# Sequence changes in a nanobody against a DUF4399 domain-containing protein

Target, a bacterial DUF4399 domain-containing protein: MFMRRIILVASLGSISLASCGGEERGRTPASMSAGEHSGPPQVLIVEPADGDTVVGPAVTVRLQAHGLAIVPAGDTTPNSGHHHLFLDRDITPAGTPIPTEPGHIVHLGTGGDTYTFDSVAPGPHRLIAVVGDAVHVPLNPWVVDTVHFVVRAP

Starting design, a nanobody, with each chain numbered sequentially: QVKLQESGGGLVQPGGSLRLSCASSVPLSDFSVFGWYRQAPGKQRELVAGISETGGTLYADSVKGRFTISRDDAKNTVFLQMNSLTTEDTAVYYCNALKERGDGYLSYWGQGTQVTVSS

Co-folded model of the target and the binder:
Amino acid sequence: MFMRRIILVASLGSISLASCGGEERGRTPASMSAGEHSGPPQVLIVEPADGDTVVGPAVTVRLQAHGLAIVPAGDTTPNSGHHHLFLDRDITPAGTPIPTEPGHIVHLGTGGDTYTFDSVAPGPHRLIAVVGDAVHVPLNPWVVDTVHFVVRAP
Amino acid sequence: QVKLQESGGGLVQPGGSLRLSCASSVPLSDFSVFGWYRQAPGKQRELVAGISETGGTLYADSVKGRFTISRDDAKNTVFLQMNSLTTEDTAVYYCNALKERGDGYLSYWGQGTQVTVSS
């Protein structure tokens, strides 16, 4: 079951390492870096999923990003950013730093992809994820996802 | 006490140049990143340029190739060199410094300096 996949991974790893390092124009096309993610930039709230019911009061948020690198705040690497979360708040204007508001507007400044809101009331909620740049300004074009979920008391 | 003071604004003709300065009352290394922002009448404040502690830079698309952000840590000063100015660059320009704090940050703003591009 998993044995065939382990064998395939082992054979691919050794050959790919030998070809790494060649670069024609200051880039290595044979090596795929985290900053060269294929496809347009995208963020997804994978937990809670849209329409989920969650047993509160803690709500753990898990995020995935595609087409860009997720880095710590203050890192100016091109095609990168870090996650910001809006719990029951509207997004803020483009071109200006996303504020912080404990329990509602937070950012994952270490470059993480998981955050827990400790005290979320029972009932319906909206969560918006926005990727911000090194200075906490939303990326342009926007990299955003929205989910609606319900919290139940234990 | 952190204080940021902008200078170097003024009136300039289209195609001209200005250099803005942002003097910090504390070492620049106290902050993770500096930014220049601008606000034109009736518009939202918007990012113009940023510079990290390690010297990495970022720019708004509207200013790429015309503006250069830099820092001089010995003088506790961040600069914005603005070339090939147009009337769309008319705004109050603000210096900003950010200090990371867990799941938030501390933000420090200067008072702003007016840049007017007019023939």

Nothing here was tested at the bench: the structures, and every effect on binding, are a model's predictions.

## CDR1 and CDR2 beside V135 and T76

The first design carried V33A+T57L. In the starting nanobody, V33 in CDR1 lay against the target's V135, a contact between two nonpolar side chains. T57 in CDR2 made only slight contact with the target's T76. The pair was predicted to bind better than the starting design, and it became the running best. In the model, A33 kept only a trace of the contact with V135, while the backbone of L57 gained a hydrogen bond to T76. That bond may have helped, but the two changes came together and their shares cannot be separated.

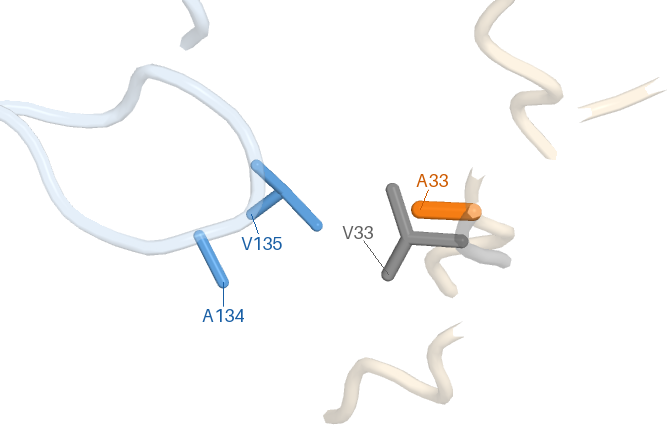
Close-up of V33A, with the old side chain in gray, the new one in orange and the target's A134 and V135 in blue. The close-ups each come from a single predicted structure, whose polar contacts are dashed; only those that persist from model to model count as bonds in the text.

## The CDR3 loop along H107 and H136

The next design added L98P+G104L, both in CDR3. L98 rested on the target's V135, and G104, which has no side chain, offered a backbone hydrogen bond to H107. By the score this design was far superior to the running best and replaced it. P98 now sat against H136, and L104 covered T100 and P102. The backbone bond to H107 came from the binder's G102 instead, Y37 reached T96, and Y105 reached H84. A likely contributor is the nonpolar surface that leucine supplies where glycine had none, although the proline may matter as much.

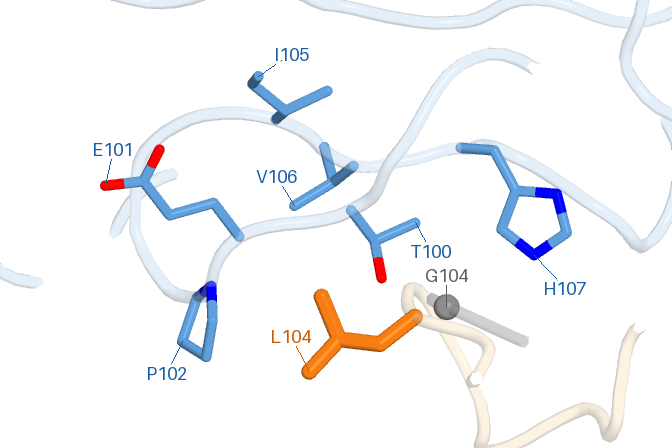
Close-up of G104L, with the target's T100, E101, P102, I105, V106 and H107.

S32D+Y105I came next. S32 in CDR1 only grazed the target's H136. Y105 in CDR3 was far busier: it lay against H84, T100, H107 and H136, its side chain hydrogen-bonded to the backbone of I98, and its own backbone bonded to T100. The double change was predicted to bind far worse, and the running best stayed in place. The model gave no reliable placement for the altered complex, so its new contacts are unknown. Isoleucine has neither an aromatic ring nor a hydroxyl, which could account for much of the loss, but the new charge at position 32 may also have contributed.

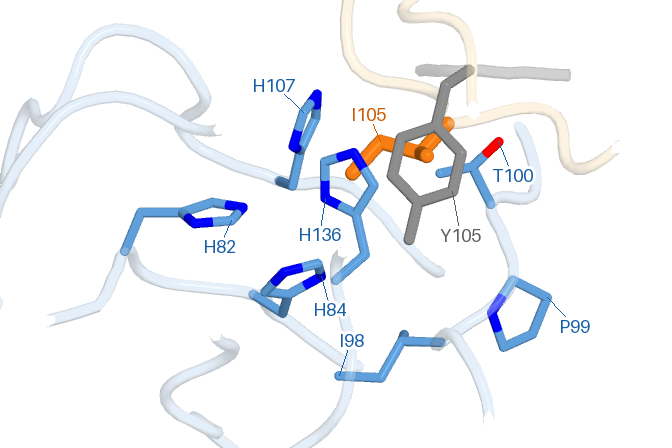
Close-up of Y105I, laid onto the earlier design's pose, with the target's H82, H84, I98, P99, T100, H107 and H136.

E100D tested a single CDR3 position. In the running best, E100 hydrogen-bonded to two target histidines, H107 and H136. Aspartate keeps the negative charge on a side chain one carbon shorter. The change was predicted to be very harmful, and it was not kept. No dependable pose was obtained, but the result suggests that charge alone is not enough here and that the reach of the side chain matters too.

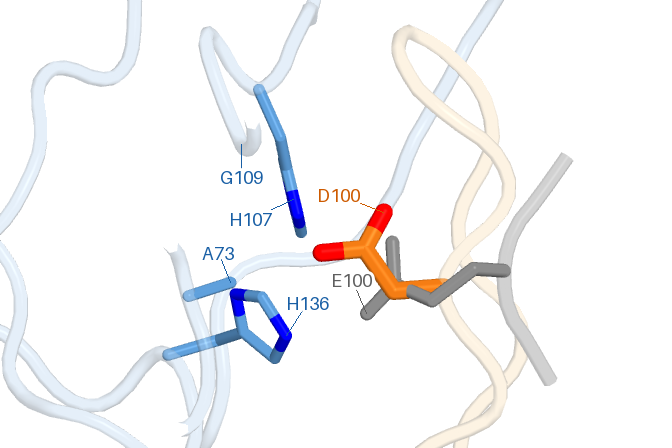
Close-up of E100D, with the target's A73, H107, G109 and H136.

E100Y replaced the same glutamate, with its bonds to H107 and H136, by a large aromatic residue. Tyrosine can still form hydrogen bonds, but it is normally uncharged. It proved a far poorer predicted binder than the running best, which was retained. Again the modelled position could not be trusted. The loss of the negative charge beside two histidines is one probable reason, though the added bulk could be another.

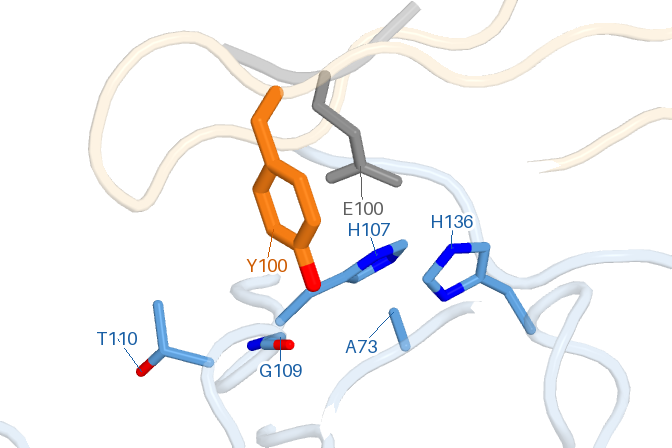
Close-up of E100Y, with the target's A73, H107, G109, T110 and H136.

## CDR2 over T76, with CDR3 over T100 and P102

L58F+L104Y changed two leucines at once. L58 in CDR2 lay against the target's T76, and L104 in CDR3 covered T100 and P102. Both replacements are larger and aromatic, and tyrosine also brings a hydroxyl. Predicted binding was greatly reduced, so neither change was carried forward. With no credible pose, the fate of these contacts is unknown. Extra bulk may have been poorly tolerated at one site or both, but the design does not show which.

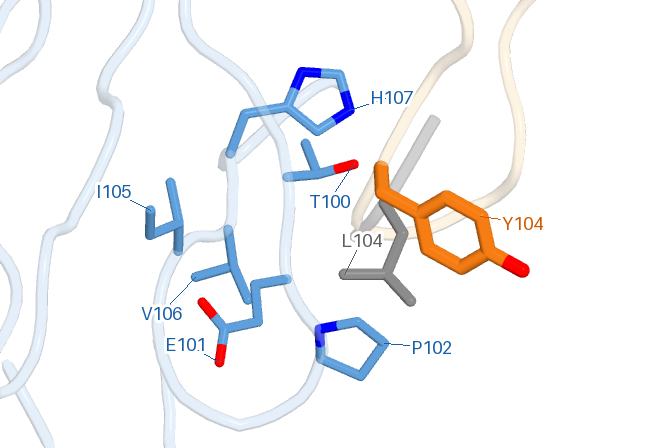
Close-up of L104Y, with the target's T100, E101, P102, I105, V106 and H107.

Y105F returned to the CDR3 tyrosine that touched H84, T100, H107 and H136 and whose side chain hydrogen-bonded to the backbone of I98. Phenylalanine keeps the ring and removes only the hydroxyl. Even so, the design was far inferior by the score, and the running best did not change. The new complex could not be placed with confidence. Because the hydroxyl is the only group lost, its bond to I98 is probably important.

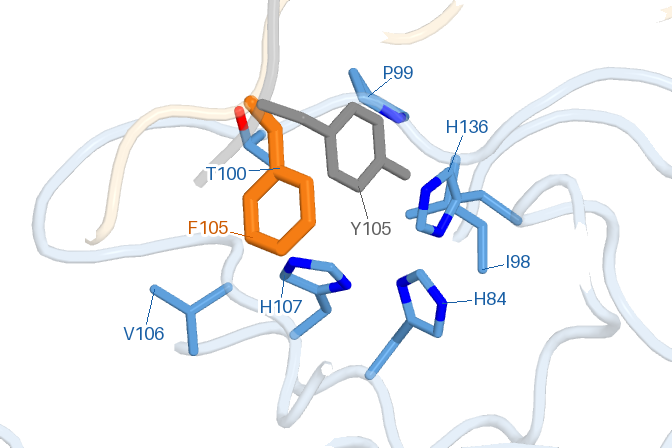
Close-up of Y105F, laid onto the earlier design's pose, with the target's H84, I98, P99, T100, V106, H107 and H136.

G50D+E100D paired a CDR2 change with the aspartate already tried alone. G50 made slight contact with the target's V135, while E100 held H107 and H136. The pair was predicted to bind far worse than the running best and was dropped. It yielded no trustworthy contacts. E100D by itself had already brought a large predicted loss, so this result says little about G50D, although a charge beside a nonpolar valine would not be expected to help.

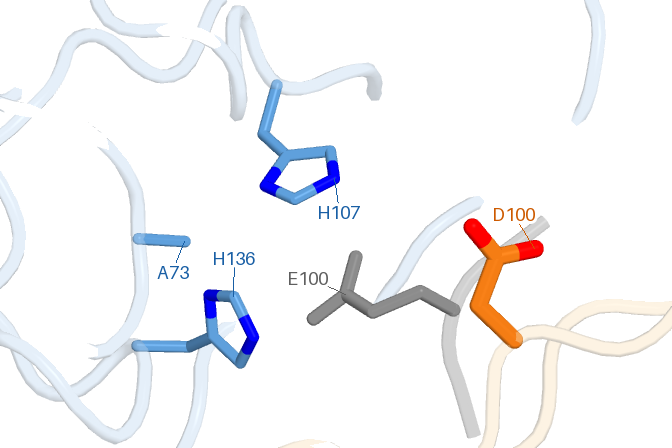
Close-up of E100D, laid onto the earlier design's pose, with the target's A73, H107 and H136.

G56L+L58I altered two nearby CDR2 residues. G56 just met the target's T76, and L58 rested more fully on the same threonine. The first change adds a large nonpolar side chain, whereas the second keeps size and polarity but moves the branch point. Together they were predicted to be very harmful, and the running best stood. The model did not settle on a usable pose. Bulk at position 56 is a plausible cause, but a role for the reshaped side chain at 58 cannot be excluded.

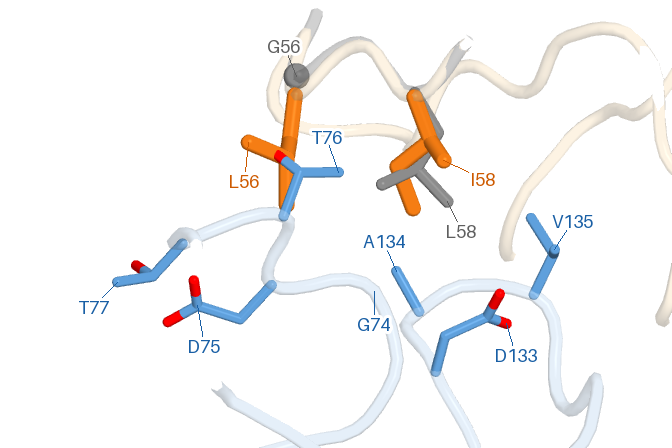
Close-up of G56L and L58I, laid onto the earlier design's pose, with the target's G74, D75, T76, T77, D133, A134 and V135.

G50W put the largest natural side chain where glycine had only slight contact with the target's V135. Tryptophan is nonpolar enough to suit a valine, but it needs far more room. The design was a far poorer predicted binder and was not adopted. Its contacts could not be read from the model. Since this was the only change, size is the likeliest problem.

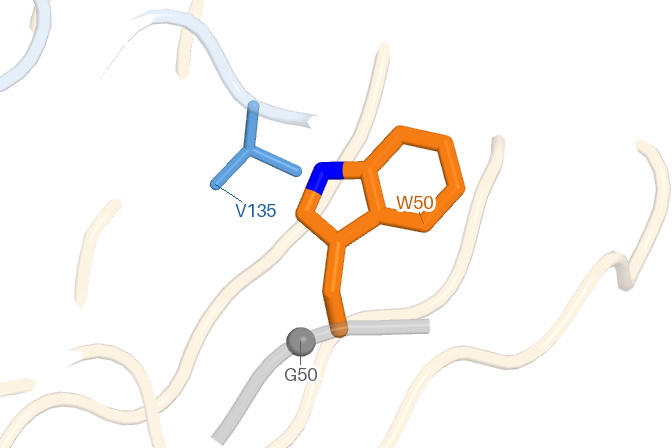
Close-up of G50W, with the target's V135.

G56S+L104N made two small polar substitutions. G56 touched the target's T76 lightly, and L104 covered T100 and P102. Predicted binding was greatly reduced, and the running best was kept. This time the model did show the new contacts. S56 gained a hydrogen bond to T76 and lay against it, while N104 kept T100 but lost P102. The backbone bond to H107 passed from G102 to D103, and Y37 lost T96. The extra bond at T76 evidently did not compensate. Replacing nonpolar leucine with polar asparagine may be the main cost, but the pairing leaves this open.

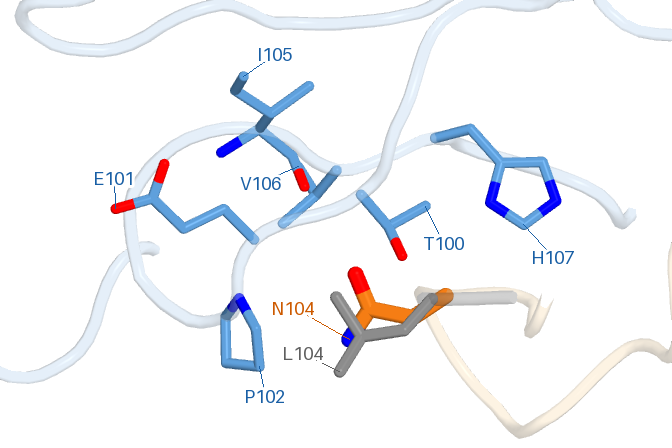
Close-up of L104N, with the target's T100, E101, P102, I105, V106 and H107.

## CDR3 at Y115 and CDR2 at T76

D103H changed a CDR3 residue with several roles. D103 touched the target's V106 and Y115, hydrogen-bonded to Y115, and paired backbone to backbone with H107. The change was predicted to be very harmful, so aspartate remained. No reliable pose was available for the histidine. Histidine is bulkier and lacks aspartate's negative charge, and either difference could have disturbed this crowded site.

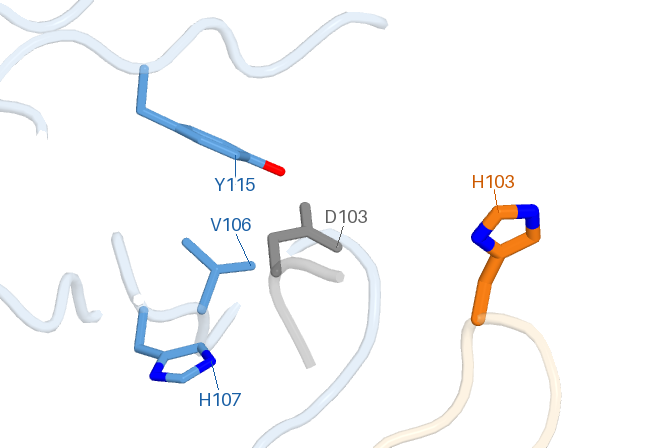
Close-up of D103H, laid onto the earlier design's pose, with the target's V106, H107 and Y115.

G50W+L57V joined the tryptophan already seen to a trimmed side chain at position 57. G50 lightly touched the target's V135, and L57 had only slight contact with T76. The design was far inferior by the score and left the running best unchanged. Its pose was not dependable. G50W alone had been just as clearly unfavorable, so the effect of L57V remains hidden.

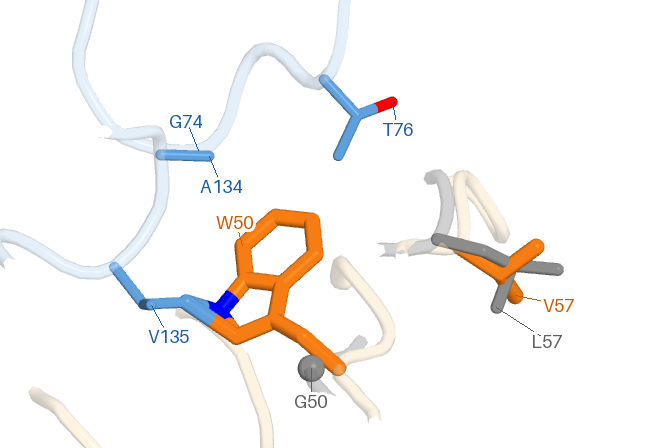
Close-up of G50W and L57V, with the target's G74, T76, A134 and V135.

L57A cut the same CDR2 leucine, still only grazing T76, down to a single methyl group. It was predicted to bind better, and A57 was carried forward in the new running best. A57 itself touched T76 no more than before. Elsewhere, the backbone of G56 gained a hydrogen bond to T76, L58 reached D133, and the backbone of L104 bonded to H107. In exchange, Y37 lost T96, G102 lost its bond to H107, and Y105 lost H84. This mixed exchange does not clearly explain the gain, though a smaller side chain may let its neighbors settle closer.

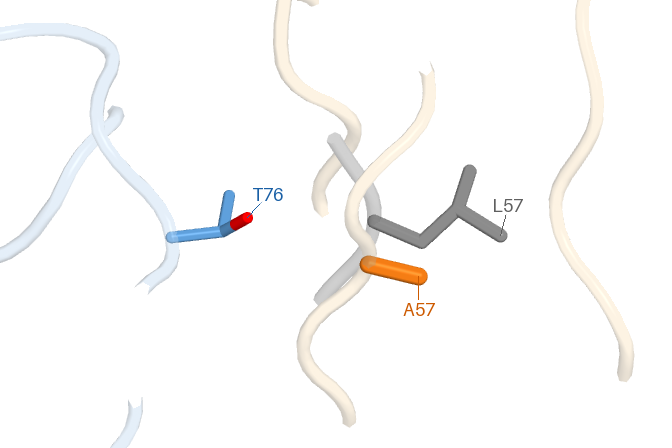
Close-up of L57A, with the target's T76.

L58G removed the whole side chain of the CDR2 leucine that now lay against both T76 and D133. Predicted binding was greatly reduced, and L58 was retained. The altered complex had no trustworthy pose. Glycine cannot replace the leucine's nonpolar contact, which is probably the main loss.

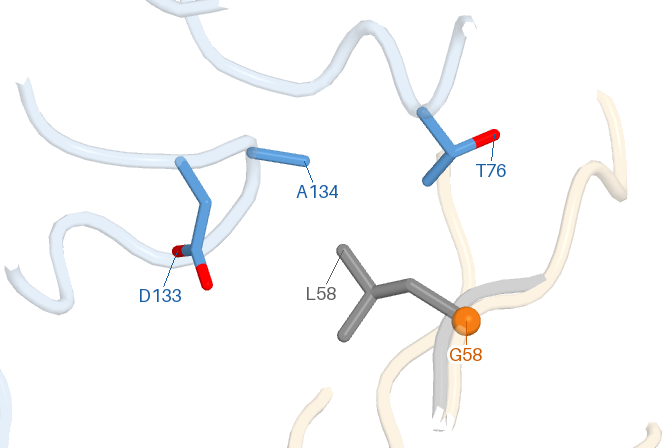
Close-up of L58G, laid onto the earlier design's pose, with the target's T76, D133 and A134.

## The resulting interface

The overall best design was the one completed by L57A. Relative to the starting nanobody it carries V33A+T57A+L98P+G104L, and it is predicted to bind far better.

Final design: QVKLQESGGGLVQPGGSLRLSCASSVPLSDFSAFGWYRQAPGKQRELVAGISETGGALYADSVKGRFTISRDDAKNTVFLQMNSLTTEDTAVYYCNAPKERGDLYLSYWGQGTQVTVSS

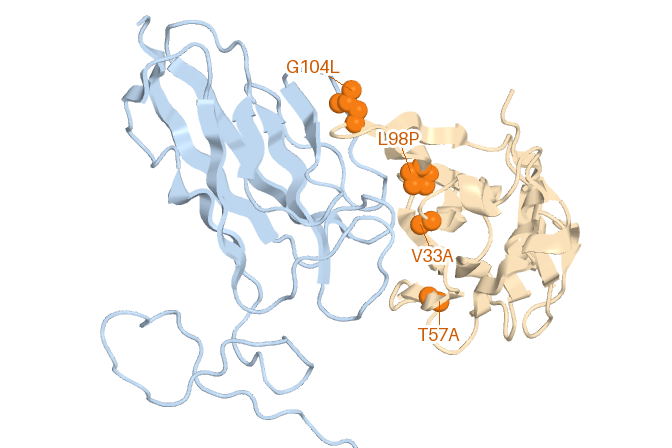
The whole final complex, with the target in pale blue, the binder in pale orange and the side chains that differ from the start as orange spheres.

## What this target favors in a binder

The predictions favor a CDR3 that meets the target's histidines with exact partners. Position 100 calls for glutamate, which bonds to H107 and H136; neither the shorter aspartate nor the uncharged tyrosine served. Position 105 calls for tyrosine, with both its ring and its hydroxyl, since phenylalanine alone brought a large predicted loss. Aspartate suits position 103, beside V106, H107 and Y115, although histidine was the only alternative tried.

At position 104, leucine is favored against T100 and P102. Tyrosine and asparagine both appeared in much poorer designs, but always with a second change. Proline at 98 belongs to a strongly favored pair, so its own value is uncertain, as is that of alanine at 33.

In CDR2, leucine at 58 should stay: losing its side chain was costly by itself, while phenylalanine and isoleucine were tested only in company. Position 57 favors a small alanine over leucine. Glycine at 50 is best left alone, above all not replaced by tryptophan. Glycine at 56 is also the safer choice, though leucine and serine there were never tested singly. In the framework, Y37, L47 and W109 supply further contacts with P97, G95, V135 and V137, but none of them was varied, so their importance is only inferred.